# Mutating an antibody Fv against a LytR/AlgR family response regulator

The target is a LytR/AlgR family response regulator transcription factor from Flavihumibacter.

Target sequence: MRKDIFISSQNRIIRIKPEDIVLVEATREYRQIKTTSKNYLVHTPIIKLESILYPHGFLRVHRKFIIPISRISHVERKHVFLDDLEIPIGYSFYKNFLKQLDILL

Starting Fv, numbered sequentially along each chain: VH: QVQLVESGGGVVQPGRSLRLSCAASGFSFSFYAMHWVRQAPGKGLEWVAIIYDGSGSKYYADSVKGRFTISRDNSKNTLHLQMNSLRAEDTAIYYCARDRLGGDRAKLSFVLFVWGQGTTVTVSS VL: QSVLTQPPSVSEAPRQRVTISCSGSSSNIGRNDVNWYQQFPGKAPKLLIYYDDEQPSGVSDRFSGSKSGTSASLAISGLQSEDEAYYYCAAYDDSLGTGVFGGGTKLTVL

This is the structural model for those sequences.
């Protein structure tokens, strides 16, 4: 059984279900955790978020992005799509990203 | 198909008001920050305003602050620009544009992935 | 007088490479990602490059972006007559608290 994710914000601890997370975006100062309902800002480094989210089926695909495999609709040469949302795949992330997918030929 | 369609442009006298609308389709409108960008005849692009998806925070270019109000209705997938106290220098084509991703911090978004065809506003005597 | 400075025009022969410069400051390009837009006469702008060097789906690899310090550059290789357009750089400016565009560059294919 995988544990849910908790975010400390404004003197409370908020439960986030991994299945509700649409993506994580890194900016200069913070990481935005975009969910189906609310968006959350954390100061946790993206490398640490990557390691925390990996057991929940998340992959880092770009210097700016961590995404859930479960929301991928399709993958192109330089982009992965979460329905209508195009996410760039960073050059250094591409090989490992593809290895994590069970691609049937 | 992802689409933005602007409407509400026209010819008005200085000091009057206009309300622009932008109808969005083909994507989850509420997930994206939305912008207005304008282009005066024969001139370059000028950013006008942004409204964010989450908090609904709004930011404006100095040239329009206090006169223009950006708003959105997520239930109707529409973006609006209320333009009051119009001036001749507001004459432009007004484009609706979708940002790549919105956040709660204005200074972090400015990737205009989807554009409408524009609606023309002319302010003249 | 744009916050981001671009040459008003550039020109080059077909099949050659052209670059378009964009000069800014530490409050915009130096801290924030640069995006590029292509605009044909009478048409809406189209996103060409974002996050300094990323291409949207459907944009040719002939278009590339780069950034060094407070300056950015758009390069177009294998120049074609269909590349004749206006090109705008853009970035967020921390000091103004807004997005800003360059003044635009008209590309002519000789």
């Amino acid at each position: 059984m995988r544990k849910d994710i908790f975010i400390s914000s404004q003197n409370r601890i908020i439960r986030i279900k991994p299945e509700d997370i649409v993506l994580v975006e890194a900016t200069r100062e913070y990481r935005q955790i975009k969910t189906t309902s609310k968006n959350y800002l954390v100061h946790t480094p993206i490398i640490k978020l990557e390691s925390i989210l990996y057991p929940h089926g998340f992959l880092r695909v770009h210097r700016k992005f961590i995404i859930p495999i479960s929301r991928i609709s399709h993958v192109e040469r330089k982009h992965v799509f979460l329905d209508d949302l195009e996410i760039p795949i960073g050059y250094s992330f591409y090989k490992n990203f593809l290895k994590q997918l069970d691609i049937l030929l | 198909q992802v689409q933005l369609v602007e409407s509400g442009g026209g010819v008005v006298q200085p000091g009057r008001s206009l309300r622009l609308s932008c109808a969005a389709s083909g994507f989850s409108f509420s997930f994206y920050a939305m912008h207005w960008v304008r282009q005066a005849p024969g001139k370059g692009l000028e950013w006008v305003a942004i409204i964010y998806d989450g908090s609904g925070s709004k930011y404006y270019a100095d040239s329009v602050k206090g006169r223009f109000t950006i708003s959105r209705d997520n239930s109707k997938n529409t973006l609006h620009l209320q333009m009051n106290s119009l001036r001749a220098e507001d004459t432009a084509i007004y484009y609706c544009a979708r940002d790549r991703l919105g956040g709660d911090r204005a200074k972090l978004s400015f990737v205009l992935f989807v554009w409408g065809q524009g609606t023309t506003v002319t302010v003249s005597s | 007088q744009s916050v981001l400075t671009q040459p008003p025009s550039v020109s080059e022969a077909p099949r050659q490479r052209v670059t378009i410069s964009c000069s800014g400051s530490s409050s915009n390009i130096g801290r924030n990602d640069v995006n590029w837009y292509q605009q044909f006469p009478g048409k809406a702008p189209k996103l060409l490059i974002y996050y300094d060097d990323e291409q949207p789906s459907g944009v040719s690899d002939r278009f590339s972006g780069s950034k060094s310090g407070t300056s950015a550059s758009l390069a177009i290789s294998g120049l074609q007559s269909e590349d004749e357009a206006y090109y705008y750089c853009a970035a967020y400016d921390d000091s103004l608290g807004t997005g800003v565009f360059g003044g635009g560059t008209k590309l002519t294919v000789l």

All structures and effects on binding described here come from computation, not experiment.

## Trial 1: VL P56K

P56K, in CDR-L2, scores above the starting sequence and is carried forward. Like proline, the lysine only grazes target His79 and Glu86, but neighbouring VL Ser57 now rests against His79. A freer backbone, or positive charge near Glu86, may account for the gain.

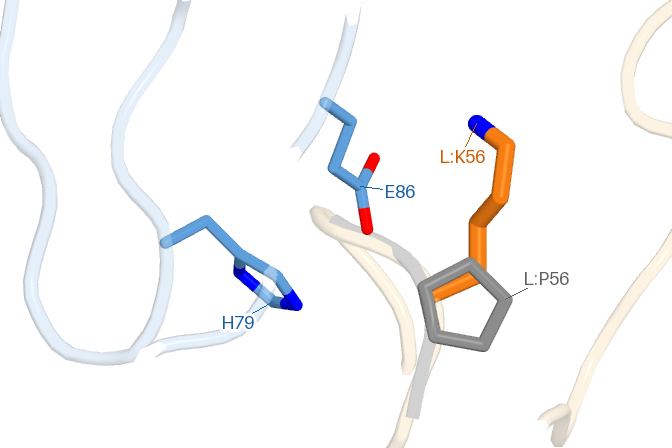
VL P56K near His79 and Glu86, with the old side chain gray, the new one orange and target residues blue. Here and below, any dashes link polar atoms that lie close in one sampled model; the text goes by what most predictions agree on, which may be fewer bonds.

## Trial 2: VL R31E

R31E, in CDR-L1, scores level with the parent sequence and is not kept. Glutamate replaces a like-charge encounter with target Arg28 by a salt bridge and a backbone hydrogen bond. However, VH Leu101 loses contact with target Glu25 and Phe65, possibly cancelling the benefit.

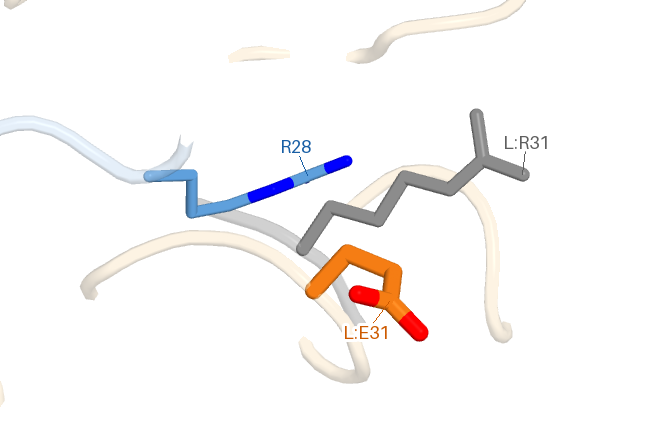
VL R31E beside target Arg28.

## Trial 3: VH K107F and VL K56P

K107F in CDR-H3, combined with the reversion K56P, scores below the parent sequence. Phenylalanine removes a positive charge near target Arg28 and lies against Glu25, Thr27 and Gln32, while VL Ser57 loses its contact with target His79. Undoing the first trial's gain may explain the drop, so phenylalanine cannot be judged separately.

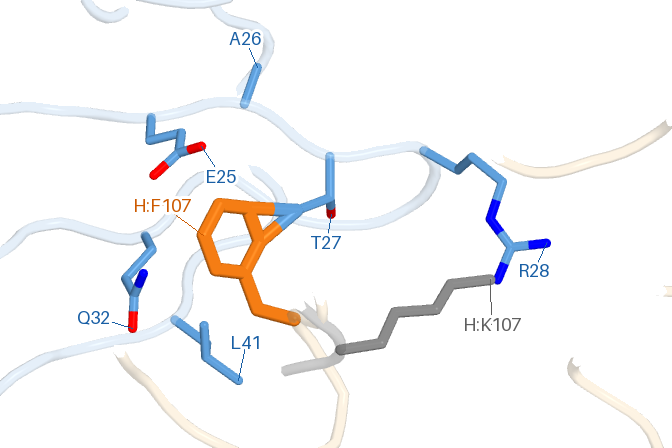
VH K107F among target Glu25, Thr27, Arg28 and Gln32.

## Trial 4: VH Y32H and K107Y

Together, Y32H in CDR-H1 and K107Y score above the parent sequence, and both are retained. Histidine gives up tyrosine's hydrogen bond to target Asp84 and only brushes Leu85. VH Tyr107 sits lightly against target Arg28, Glu29 and Tyr30. Relief of the repulsion from Arg28 is a plausible cause, although neither mutation is tested alone.

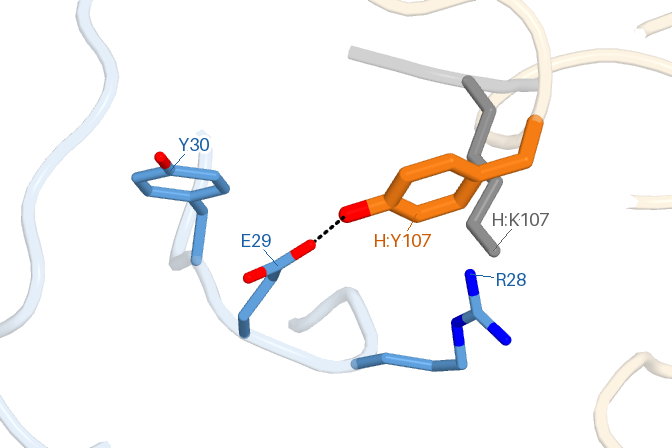
VH K107Y near target Arg28, Glu29 and Tyr30.

## Trial 5: VH G54D and R100I

With G54D in CDR-H2 and R100I in CDR-H3, the design ties with the parent sequence, which stays. The aspartate finds no lasting partner. Isoleucine loses arginine's contact with target Phe65 and its hydrogen bond to the Glu86 backbone. VH Phe27 gains contact with target Asp84 and VL Ser57 shifts a hydrogen bond from target Glu86 to Glu76, perhaps compensating.

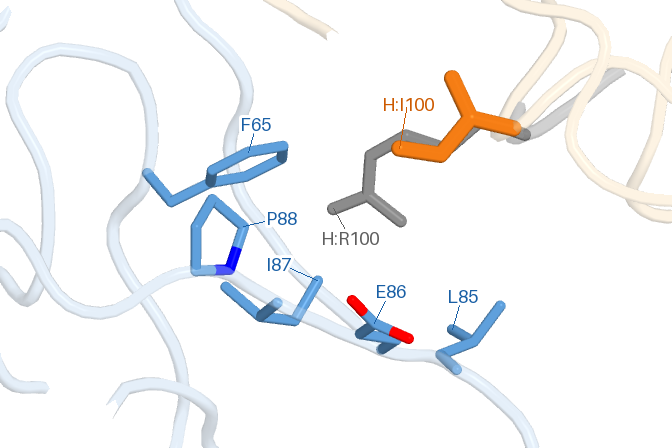
VH R100I near target Phe65 and Glu86.

## Trial 6: VL S57M

S57M, in CDR-L2, scores below the parent sequence. Methionine spreads across target Glu76, Arg77, His79, Phe81 and Glu86, but lacks the hydroxyl that bonded to Glu86. VL Tyr50 also loses its hydrogen bond to that glutamate, and VL Gln55 and Asp61 release target Lys78. Broader packing seems a poor exchange for this polar network.

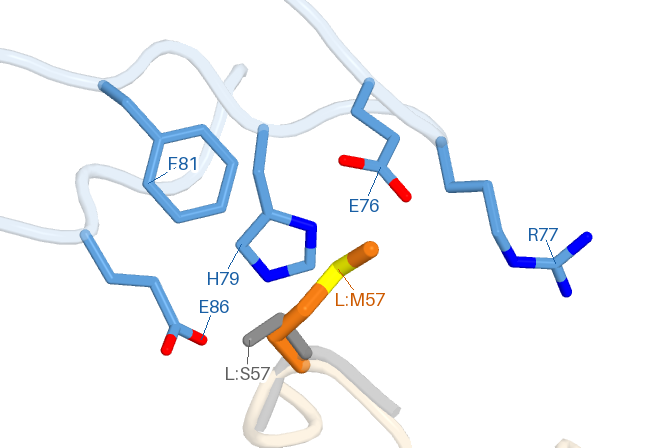
VL S57M against target Glu76, Arg77, His79, Phe81 and Glu86.

## Trial 7: VH R100H and R105K

The CDR-H3 pair R100H and R105K scores above the parent sequence and replaces it. Histidine preserves both the contact with target Phe65 and the hydrogen bond to the Glu86 backbone, whereas lysine abandons arginine's interactions with target Tyr30. These contacts do not explain the improvement.

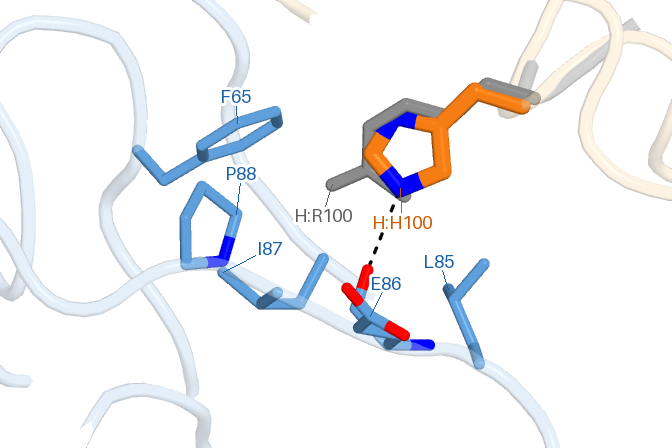
VH R100H beside target Phe65 and Glu86.

## Trial 8: VH G102N and D104A

Combining G102N and D104A in CDR-H3 gives a design that scores below the parent sequence. Glycine's backbone hydrogen bond to target Gln32 disappears, and both new side chains make only glancing contacts. VH Leu101 takes over bonding to Gln32 but leaves target Leu85, and VH Phe31 loses its backbone bond to target Lys34. The loop appears to settle differently.

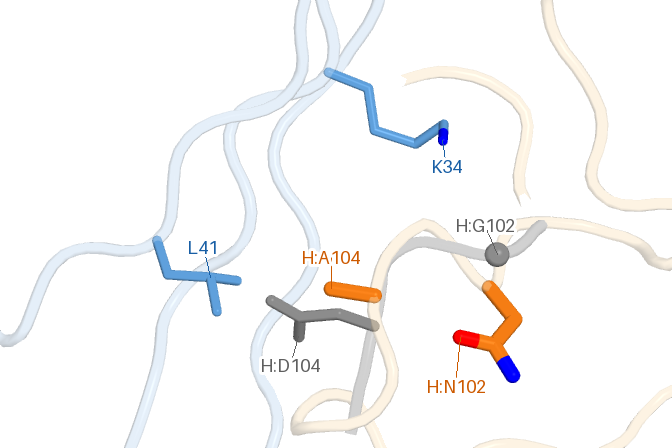
VH G102N and D104A near target Lys34 and Leu41.

## Trial 9: VH L101P and VL D52N

L101P in CDR-H3, paired with D52N in CDR-L2, also scores below the parent sequence. Leucine reaches target Leu23, Glu25, Lys34, Phe65 and Leu85; proline retains only Leu85, and flanking VH His100 and Gly102 lose their hydrogen bonds. VL residue 52 merely skims target Arg63 in either form, making the shorter, rigid proline the likelier cause.

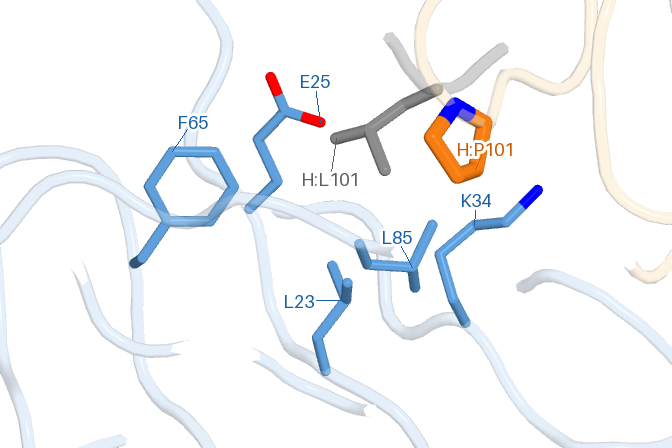
VH L101P facing target Leu23, Glu25, Lys34, Phe65 and Leu85.

## Trial 10: VL R31S

R31S scores about the same as the parent sequence and is set aside. Serine removes the like charge near target Arg28 and hydrogen-bonds to it through the backbone. As neither serine nor glutamate helps, charge at this position seems to matter little.

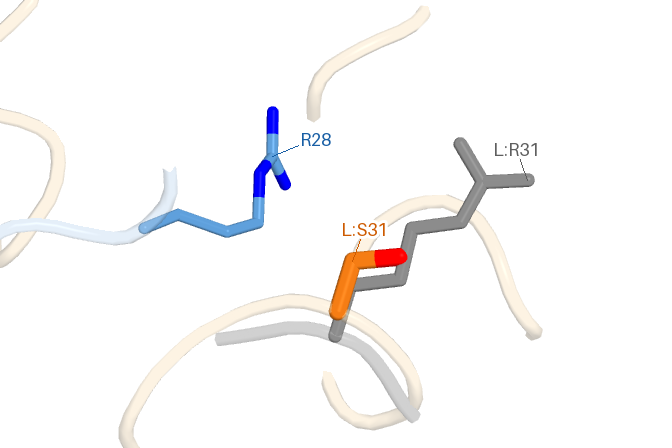
VL R31S beside target Arg28.

## Trial 11: VH G102H and G103T

The double mutation G102H and G103T scores below the parent sequence. Threonine lies against target Gln32 and hydrogen-bonds to it, but histidine loses glycine's backbone bond and has no stable contact. Again VH Phe31 releases its bond to target Lys34, suggesting that added side chains disturb the surrounding fit.

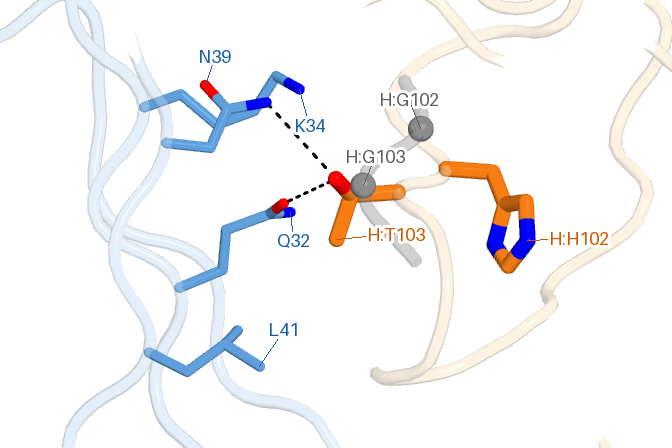
VH G102H and G103T near target Gln32, Lys34, Asn39 and Leu41.

## Trial 12: VH L101W and VL N32E

Introducing L101W with N32E, in CDR-L1, yields a design scoring below the parent sequence. Tryptophan keeps most of leucine's partners, reaches target Ile87 and hydrogen-bonds to Glu25, while the glutamate forms a salt bridge with target Arg28. Yet VH Gly102 loses its bond to target Gln32, and VL Asp33 its salt bridge to target Arg63. The bulky ring may displace the loop, though either mutation could be responsible.

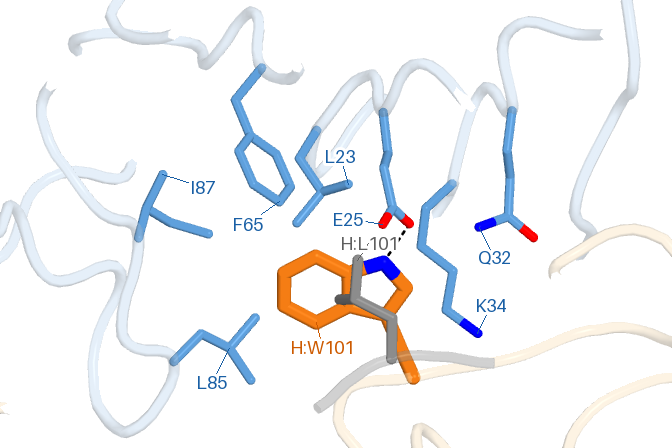
VH L101W among target Leu23, Glu25, Phe65, Leu85 and Ile87.

## Trial 13: VH G102F

On its own, G102F scores below the parent sequence. The ring leans on target Lys34, but the backbone bond to Gln32 is lost, and VH Phe31 comes away from target Val22, Lys34 and Leu85. All three replacements of glycine break the same two hydrogen bonds, suggesting little room for a side chain.

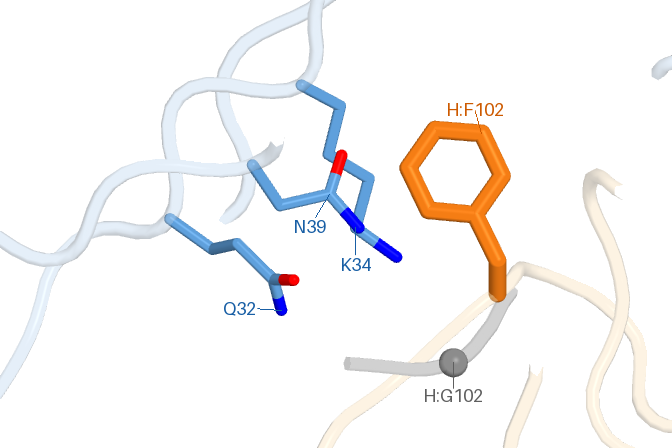
VH G102F near target Gln32, Lys34 and Asn39.

## Trial 14: VH H32D

H32D scores below the parent sequence. Aspartate loses histidine's light touch on target Leu85, as VH Phe31 also leaves Leu85 and VH Asp53 releases target Lys34 and Asn39. A negative charge may be unwelcome so close to target Asp84, which the original tyrosine contacted.

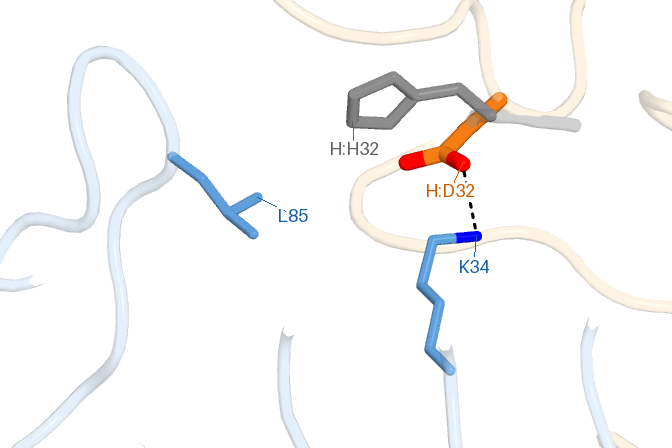
VH H32D near target Lys34 and Leu85.

## Trial 15: VH Y107L

Y107L scores on a par with the parent sequence, so tyrosine stays. In this background tyrosine rests on target Glu25, whereas leucine meets Thr27, Gln32 and Leu41. Either uncharged side chain apparently finds enough surface.

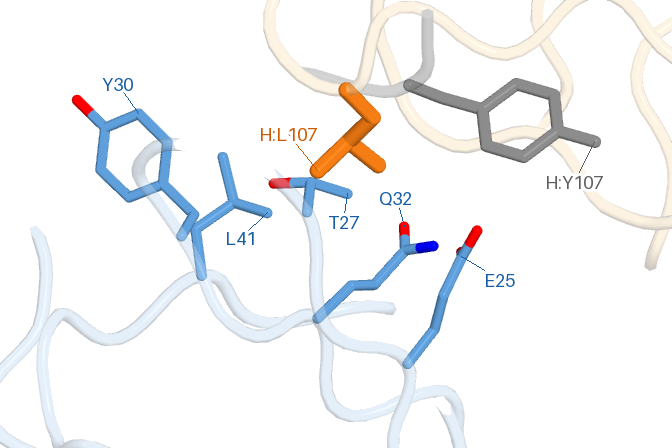
VH Y107L near target Glu25, Thr27, Gln32 and Leu41.

## Trial 16: VL Y51F

Y51F, in CDR-L2, scores even with the parent sequence and is not adopted. Both rings nestle against target Lys64, Phe65 and Pro88, so the hydroxyl appears dispensable.

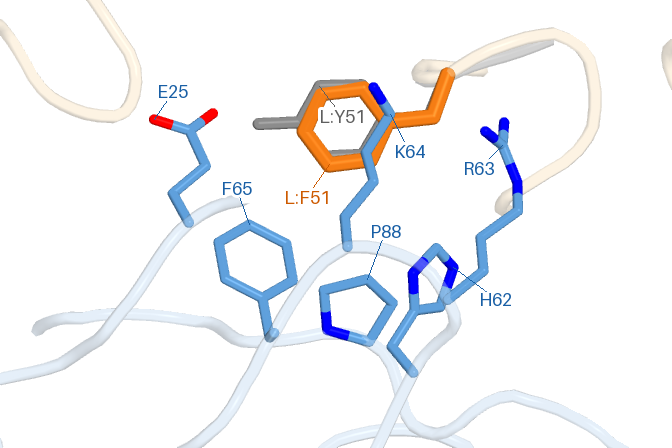
VL Y51F against target Lys64, Phe65 and Pro88.

## The resulting design

The best design is that of trial 7, carrying VH Y32H, R100H, R105K and K107Y with VL P56K. It scores far above the start, with a confidently predicted interface in which VL Lys56 forms a salt bridge with target Glu86.

Final sequence: VH: QVQLVESGGGVVQPGRSLRLSCAASGFSFSFHAMHWVRQAPGKGLEWVAIIYDGSGSKYYADSVKGRFTISRDNSKNTLHLQMNSLRAEDTAIYYCARDHLGGDKAYLSFVLFVWGQGTTVTVSS VL: QSVLTQPPSVSEAPRQRVTISCSGSSSNIGRNDVNWYQQFPGKAPKLLIYYDDEQKSGVSDRFSGSKSGTSASLAISGLQSEDEAYYYCAAYDDSLGTGVFGGGTKLTVL

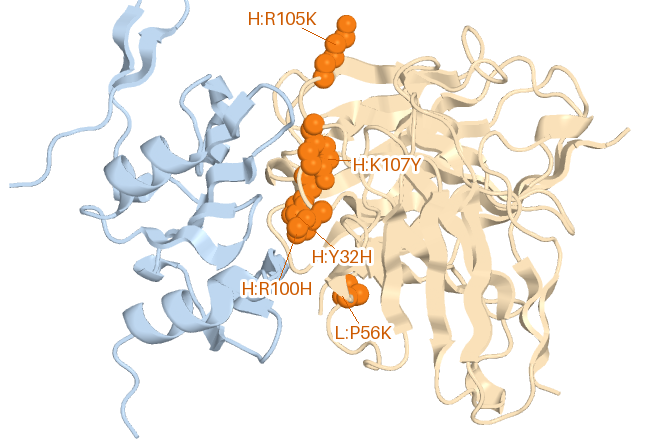
The final complex, with the target pale blue, the binder pale orange and mutated side chains as orange spheres.

## What the target asks of a binder

The predictions favor a medium-sized hydrophobic side chain at VH 101, covering the strand surface formed by target Leu23, Phe65 and Leu85. Beside it, they favor glycine at VH 102, which bonds to target Gln32 and leaves VH Phe31 and Asp53 free to hold target Lys34. Histidine suits VH 100, an uncharged residue suits VH 107, and an aromatic ring at VL 51 covers target Phe65 and Pro88.

Around target Glu86, the favored partners are polar: VL Tyr50, Lys56 and Ser57. Complementary charges complete the modelled interface, with VH Arg98 meeting target Asp84 and VL Asp33, Asp61 and Asp94 meeting the target's basic loops.

The predictions argue against side chains at VH 102, aspartate at VH 32, methionine at VL 57 and, less certainly, proline or tryptophan at VH 101. Extra salt bridges to target Arg28 bring no computed gain in these trials, and new contacts tend not to pay when established hydrogen bonds are lost.